Researcher: An exposed phenylalanine on a strand marks this site on a cupin domain-containing protein from Streptomyces chartreusis. The binder is a nanobody, and numbering is sequential along each chain.

Target: MCQTVFQPGTGLPLHSHNVEESVLILEGEATAEIAGEFFDLETGQATWVPAGVPHRLFNRGQGVMRIHWVYGGRDVTRTITATGETFEHLSTHDRGGAPTT

Starting nanobody: QVQLVESGGGLVQAGGSLRLSCAASGRTFSILAMGWFRQAPGKEREFVAAINLVTGTTYYADSVKGRFTISRDNAKNTVYLQMNSLKPEDTAVYYCAADWPGYNDYMSDDKEYWGQGTQVTVSS

The predicted pose of the binder on its target:
């Protein structure tokens, strides 16, 4: 079971995965960008993102944002939308202070 | 989708002061941190200062601590760099940068958005 905590004013660059991903907000507030649209989420709400769809989560609130995330497959990759670079999940190129989403 | 425009550079005598401004426009909703880097001729770009736009926490390179102050005006999507007690060694092109995530990685130069740069020249 995978959980990540984002401090205020942190998040990840826009990215995509080779598999689908679900995210549940366990604590705090989140802002999601999915396919160019922005969504405000609160504790208890979730996102679902299909494979290949650019997305991100970030914390614009003053408290921590705790999430639970699940991938819909194995051998997960992350592709950074801005650069097109693709690397394996948790590789040395996979940064941002938290496990990937 | 985000554009950064620096202003306030120029020529100043050693010991003088300048204030740089960086205005962000476009999809600024998602910018979480902003900062300044500088590059002198023949040198690598180096970190100067950064601010977390959510918390207001500031970060400085050792070479500028006590002389430079970064601040923000979130209503204008603008950050400022007040540079006091300027030295010839501060001569450089100063670049504004913005990122997601900006926290804990303020000093690396792998930022998502960059301005065009503004020249600061400090004469002896």
């Amino acid at each position: 079971m995978c959980q990540t905590v984002f401090q205020p004013g942190t998040g990840l660059p826009l990215h995509s995965h080779n598999v689908e991903e679900s995210v549940l907000i366990l604590e705090g507030e989140a802002t999601a960008e999915i396919a160019g649209e922005f969504f405000d989420l609160e504790t208890g709400q979730a996102t679902w993102v299909p494979a290949g769809v650019p997305h991100r989560l970030f914390n614009r609130g003053q408290g921590v944002m705790r999430i639970h995330w699940v991938y819909g497959g194995r051998d997960v990759t992350r592709t950074i939308t801005a650069t097109g670079e693709t690397f394996e999940h948790l590789s040395t190129h996979d940064r941002g202070g938290a496990p990937t989403t | 989708q985000v554009q950064l425009v620096e202003s306030g550079g120029g020529l100043v005598q050693a010991g003088g002061s300048l204030r740089l401004s960086c205005a962000a426009s476009g999809r600024t909703f998602s910018i979480l941190a902003m900062g300044w880097f500088r590059q002198a001729p023949g040198k690598e770009r180096e970190f100067v200062a950064a601010i977390n736009l959510v918390t207001g926490t500031t970060y400085y390179a050792d070479s500028v601590k006590g002389r430079f102050t970064i601040s923000r005006d979130n209503a204008k999507n603008t950050v400022y760099l007040q540079m006091n007690s300027l030295k010839p060694e501060d001569t450089a092109v100063y670049y504004c940068a913005a990122d997601w995530p900006g926290y804990n990685d303020y000093m690396s130069d792998d930022k998502e958005y960059w301005g065009q740069g503004t020249q600061v020249t400090v004469s002896s």

Modeller: That is target F38, which meets binder R27, F29 and S30 in CDR1. CDR2 lies against the target loops around P8 and R60, while CDR3 reaches target T10, L12, P13 and R56. Every structure and effect on binding here is a computational prediction, with nothing measured.

Researcher: What does L32H+N52R do?

Modeller: It ranks worse than the start. In CDR1, L32 rests on target G9, T10 and F58, while N52 in CDR2 hydrogen-bonds to the backbone of target P8. The variant has no reliable pose, so the loss of those contacts is only an inference.

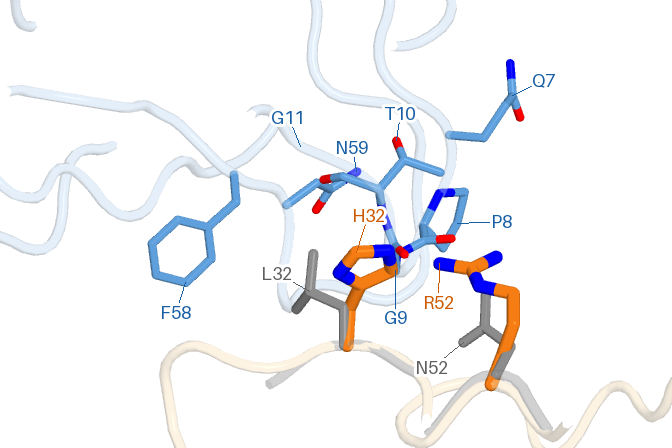
L32H+N52R overlaid on the earlier pose near target P8, G9, T10 and F58, with old side chains gray, new ones orange and target residues blue. Each close-up shows one of several predicted models, with close polar atoms joined by dashes; the text counts only contacts that most of the models share.

Researcher: And L32I+T55W?

Modeller: Predicted binding is weaker. Isoleucine branches closer to the backbone than leucine, and tryptophan adds bulk where CDR2's T55 meets target P8. Either might spoil the fit, but the variant's placement is uncertain.

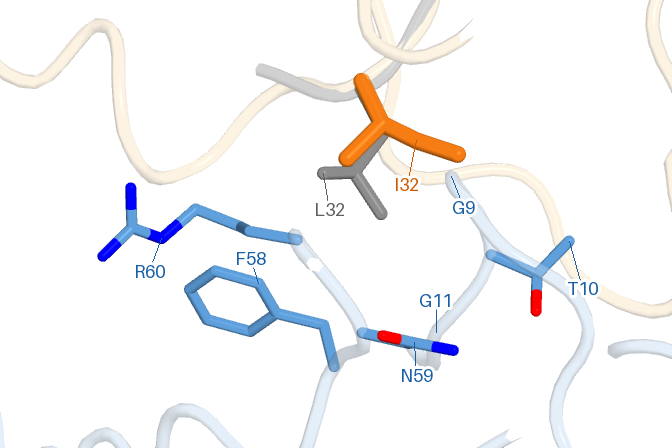
L32I overlaid on the earlier pose near target G9, T10 and F58.

Researcher: How about V54L+D105Y?

Modeller: It ranks worse. In CDR2, V54 nestles against target P8, G9 and R60, its backbone hydrogen-bonding to target Q62; D105 in CDR3 has no steady contact. Leucine may be too long here, though no dependable pose shows it.

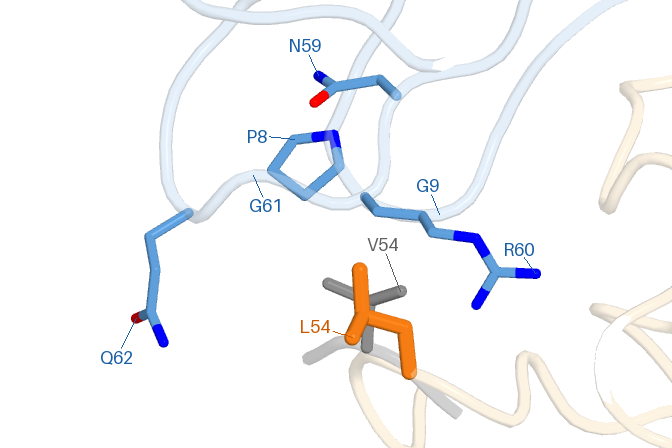
V54L near target P8, G9, R60 and Q62.

Researcher: What happens with F29I?

Modeller: It ranks better and becomes the working design. The phenylalanine touches target F38, whereas isoleucine keeps that contact and adds target R60. Its compact, branched shape probably fits between the ring and the arginine's hydrocarbon stem.

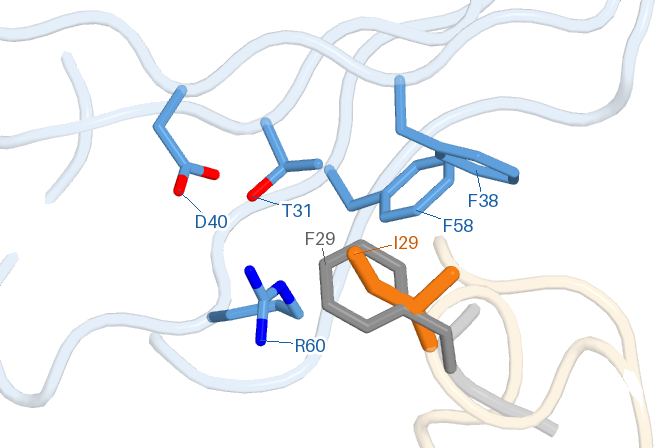
F29I near target F38 and R60.

Researcher: And S30K next door?

Modeller: Predicted binding is weaker. Lysine touches target F38 as serine does, but brings its positive charge near target R56. That repulsion may outweigh two new contacts: binder P101 against target G9, and a salt bridge from binder E112 to target R56.

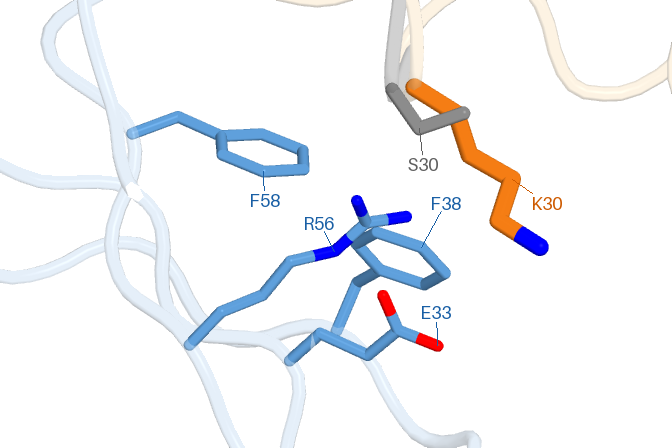
S30K near target E33, F38 and R56.

Researcher: What about S30Y+V54T?

Modeller: It ranks far worse and cannot be placed confidently. Tyrosine adds bulk beside target F38, and threonine puts a hydroxyl into valine's largely nonpolar contact around target P8. Either could be responsible.

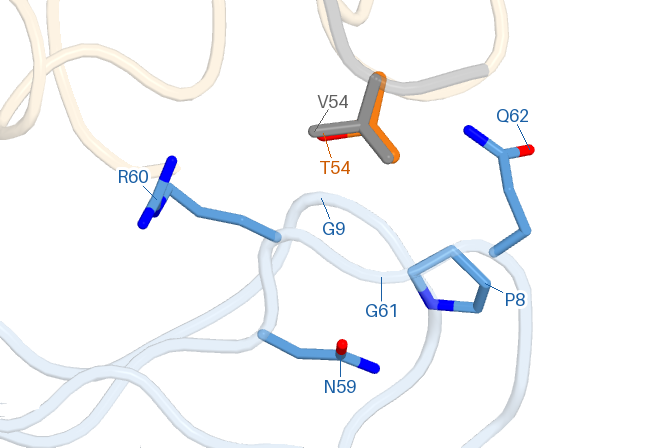
V54T near target P8, G9 and R60.

Researcher: How does W100S+M107R fare in CDR3?

Modeller: Predicted binding is stronger, so both edits carry forward. W100 leans on target P13, whereas serine only grazes target G11, L12 and R56. Binder position 107 has no steady contact either way. Binder P101 gains a backbone-to-backbone hydrogen bond with target G11, and binder E112 a salt bridge with target R56. Removing the large ring may let the loop settle closer, but neither edit is isolated.

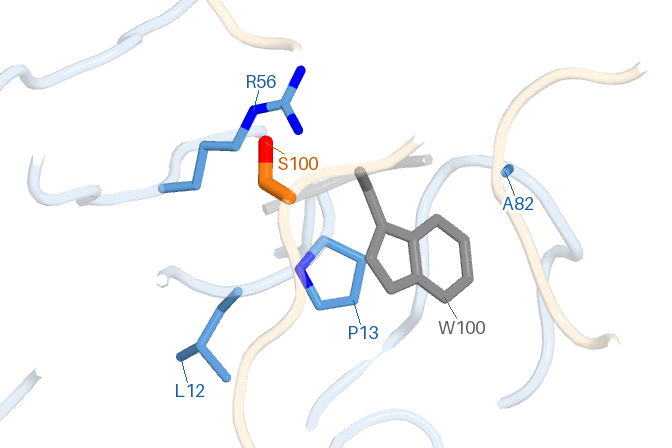
W100S near target L12, P13 and R56.

Researcher: And S30K on this background?

Modeller: It ranks far worse. Binder S30 now touches target F38 and F58 and hydrogen-bonds to target R56. Lysine plausibly trades that bond for repulsion, although its pose is unresolved.

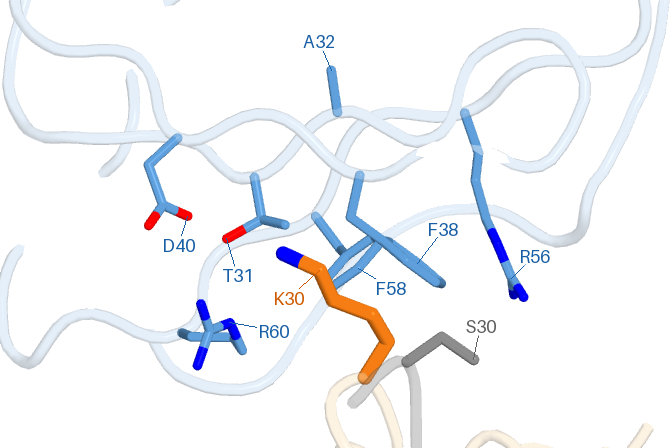
S30K overlaid on the earlier pose near target F38, R56 and F58.

Researcher: What does V54L+Y103K do?

Modeller: Predicted binding is much weaker, with no trustworthy pose. Besides lengthening V54, it replaces a CDR3 ring lying against target T4 and L12 with a charged chain, probably a poor match for that leucine.

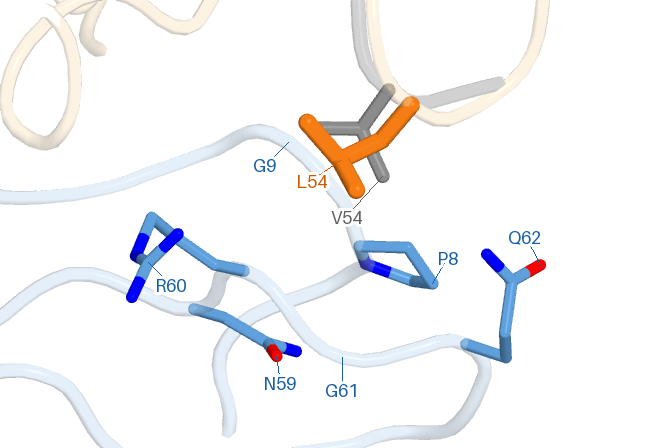
V54L near target P8, G9, R60 and Q62.

Researcher: And S30W+E112W?

Modeller: It ranks far worse. Binder W30 touches target F38, R56 and F58 but lacks serine's hydrogen bond to R56. Binder W112 loses the salt bridge to that arginine, and binder L32 loses contact with target R60. Target R56 seems to prefer polar partners to bulk.

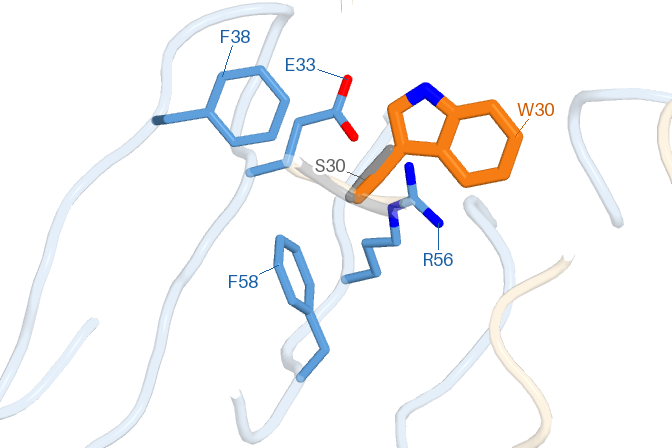
S30W near target F38, R56 and F58.

Researcher: What about N104M?

Modeller: Predicted binding is much weaker. This CDR3 asparagine has no steady target contact and the variant no reliable pose, so contacts don't explain the result.

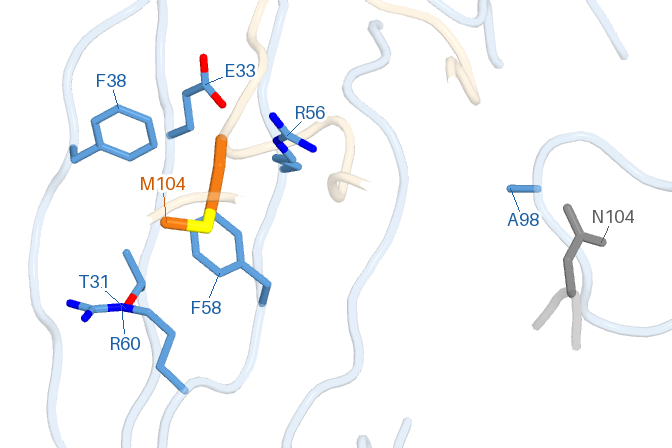
N104M overlaid on the earlier pose, with target F38, R56 and F58.

Researcher: How does I29S+P101F rank?

Modeller: Far worse. Binder S29 keeps target F38 but loses R60, while binder F101 keeps the bond to target G11 and adds P13 and R95. Binder S30 loses target F58 and now bonds to target R56 through backbone, and binder L32 leaves target R60. The lost packing may outweigh new hydrogen bonds from binder N52 and S100 to target G9 and R56, respectively.

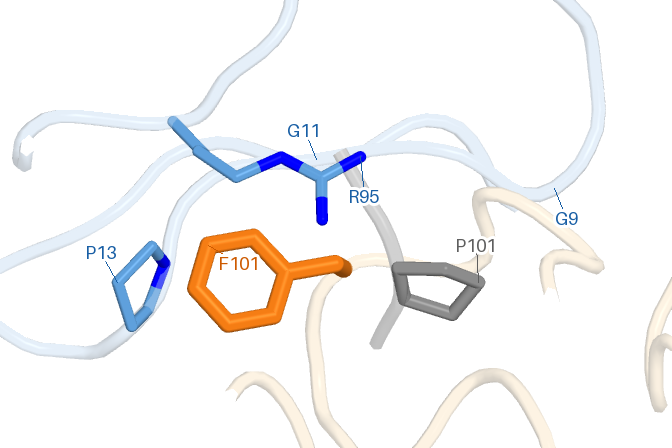
P101F near target G11, P13 and R95.

Researcher: And Y103R alone?

Modeller: It ranks far worse, and its placement is uncertain. As with lysine here, a positive chain appears to be a poor substitute for the ring against target T4 and L12.

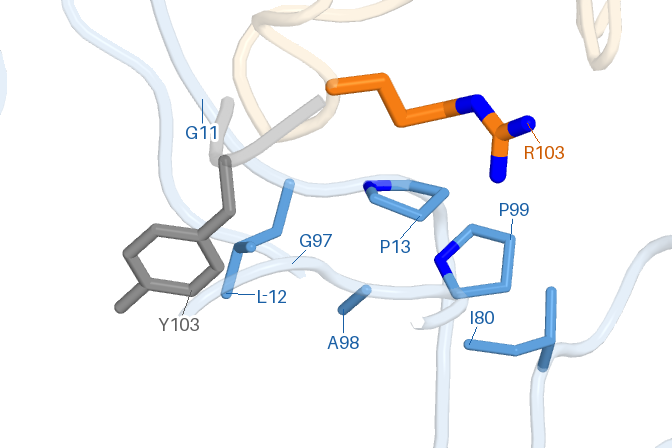
Y103R overlaid on the earlier pose near target G11, L12 and P13.

Researcher: What happens with S30K+P101M?

Modeller: Predicted binding is stronger, making this the working design. Binder K30 gives up target F58, keeps F38, makes a backbone hydrogen bond with R56 and forms a salt bridge with E33. Binder M101 retains proline's bond to target G11 and adds packing on P13. Binder N52 shifts its bond from target P8 to G9, and binder S100 gains one with target R56. Binder G102 loses its bond to target G11, and binder L32 its contact with target R60. Since S30K alone ranks far worse on the same background, methionine may shift the interface so that lysine finds an acidic partner.

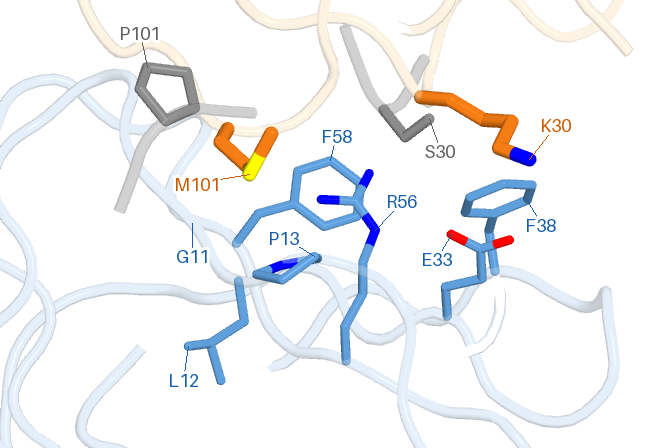
S30K+P101M near target G11, P13, E33, F38 and R56.

Researcher: And K30S+M101L?

Modeller: It ranks worse. Serine regains target F58 but loses the E33 salt bridge and the R56 bond. Leucine keeps methionine's contacts and adds target L12, so the lost polar links are the likelier cause.

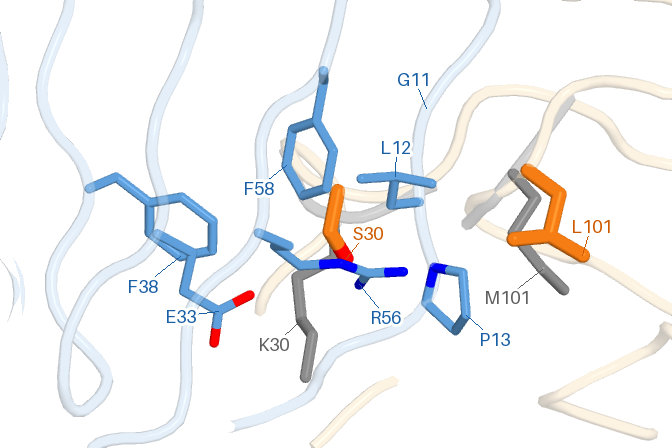
K30S+M101L near target L12, P13, E33 and F58.

Researcher: What about N52Y+V54Y?

Modeller: Predicted binding is much weaker, without a dependable pose. Two large rings replace small CDR2 residues lying close to target G9, and they probably crowd that loop.

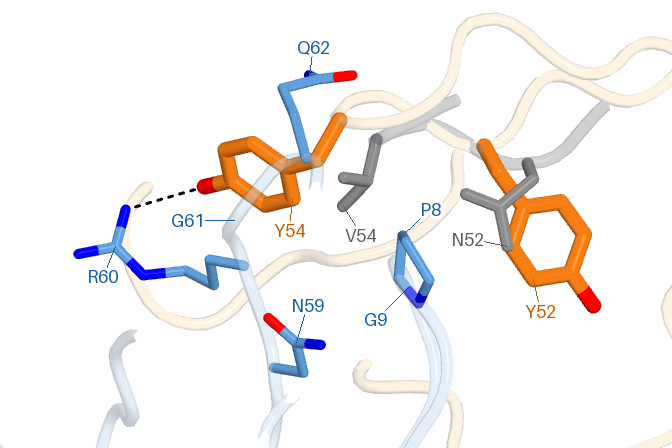
N52Y+V54Y near target P8, G9, R60 and Q62.

Researcher: How does I29L+G102R fare?

Modeller: It ranks far worse. Leucine reshapes the side chain meeting target F38 and R60, while arginine replaces a CDR3 glycine that just brushes target G9. Packing or loop shape could suffer, but no reliable pose shows which.

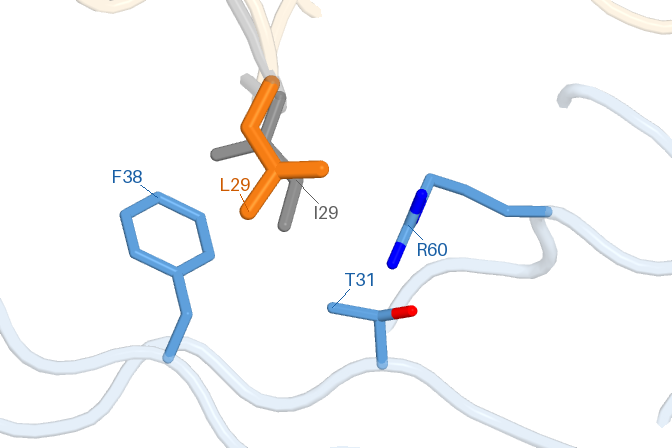
I29L near target T31, F38 and R60.

Researcher: And N52T+S100N?

Modeller: Predicted binding is much weaker. The shorter binder T52 loses the bond to target G9 and has no steady contact. Binder N100 keeps the backbone bond with target R56 and also rests against it. The lost CDR2 bond is a plausible cause, though the edits come together.

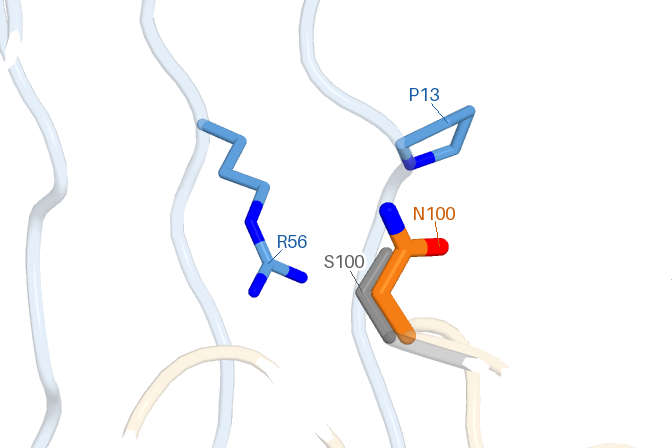
S100N near target P13 and R56.

Researcher: Which design ranks best overall?

Modeller: The one carrying F29I+S30K+W100S+P101M+M107R, which ranks far better than the start and has a confident predicted interface.

Its sequence: QVQLVESGGGLVQAGGSLRLSCAASGRTIKILAMGWFRQAPGKEREFVAAINLVTGTTYYADSVKGRFTISRDNAKNTVYLQMNSLKPEDTAVYYCAADSMGYNDYRSDDKEYWGQGTQVTVSS

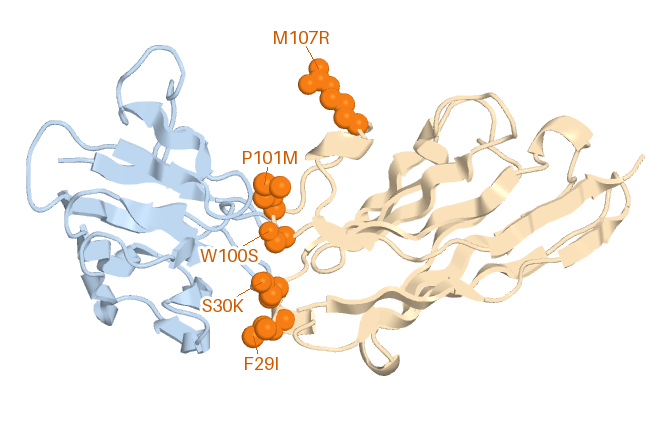
The final complex, with the target pale blue, the binder pale orange and side chains differing from the start as orange spheres.

Researcher: What does this target want from a binder?

Modeller: The predictions favor a CDR1 gathered around target F38 and F58: R27 bonding to the backbone of target G36, branched isoleucine at 29 and leucine at 32. Lysine at 30 is favored only alongside M101, where it pairs with target E33. In CDR2 they favor compact residues, with N52 bonding to target backbone and V54 and T55 against target P8. In CDR3 they favor a small serine at 100, flexible, nonpolar methionine at 101 against target G11 and P13, and keeping Y103 and N104. They disfavor extra bulk in CDR2, positive charge at binder position 103, and an unpaired positive charge beside target R56.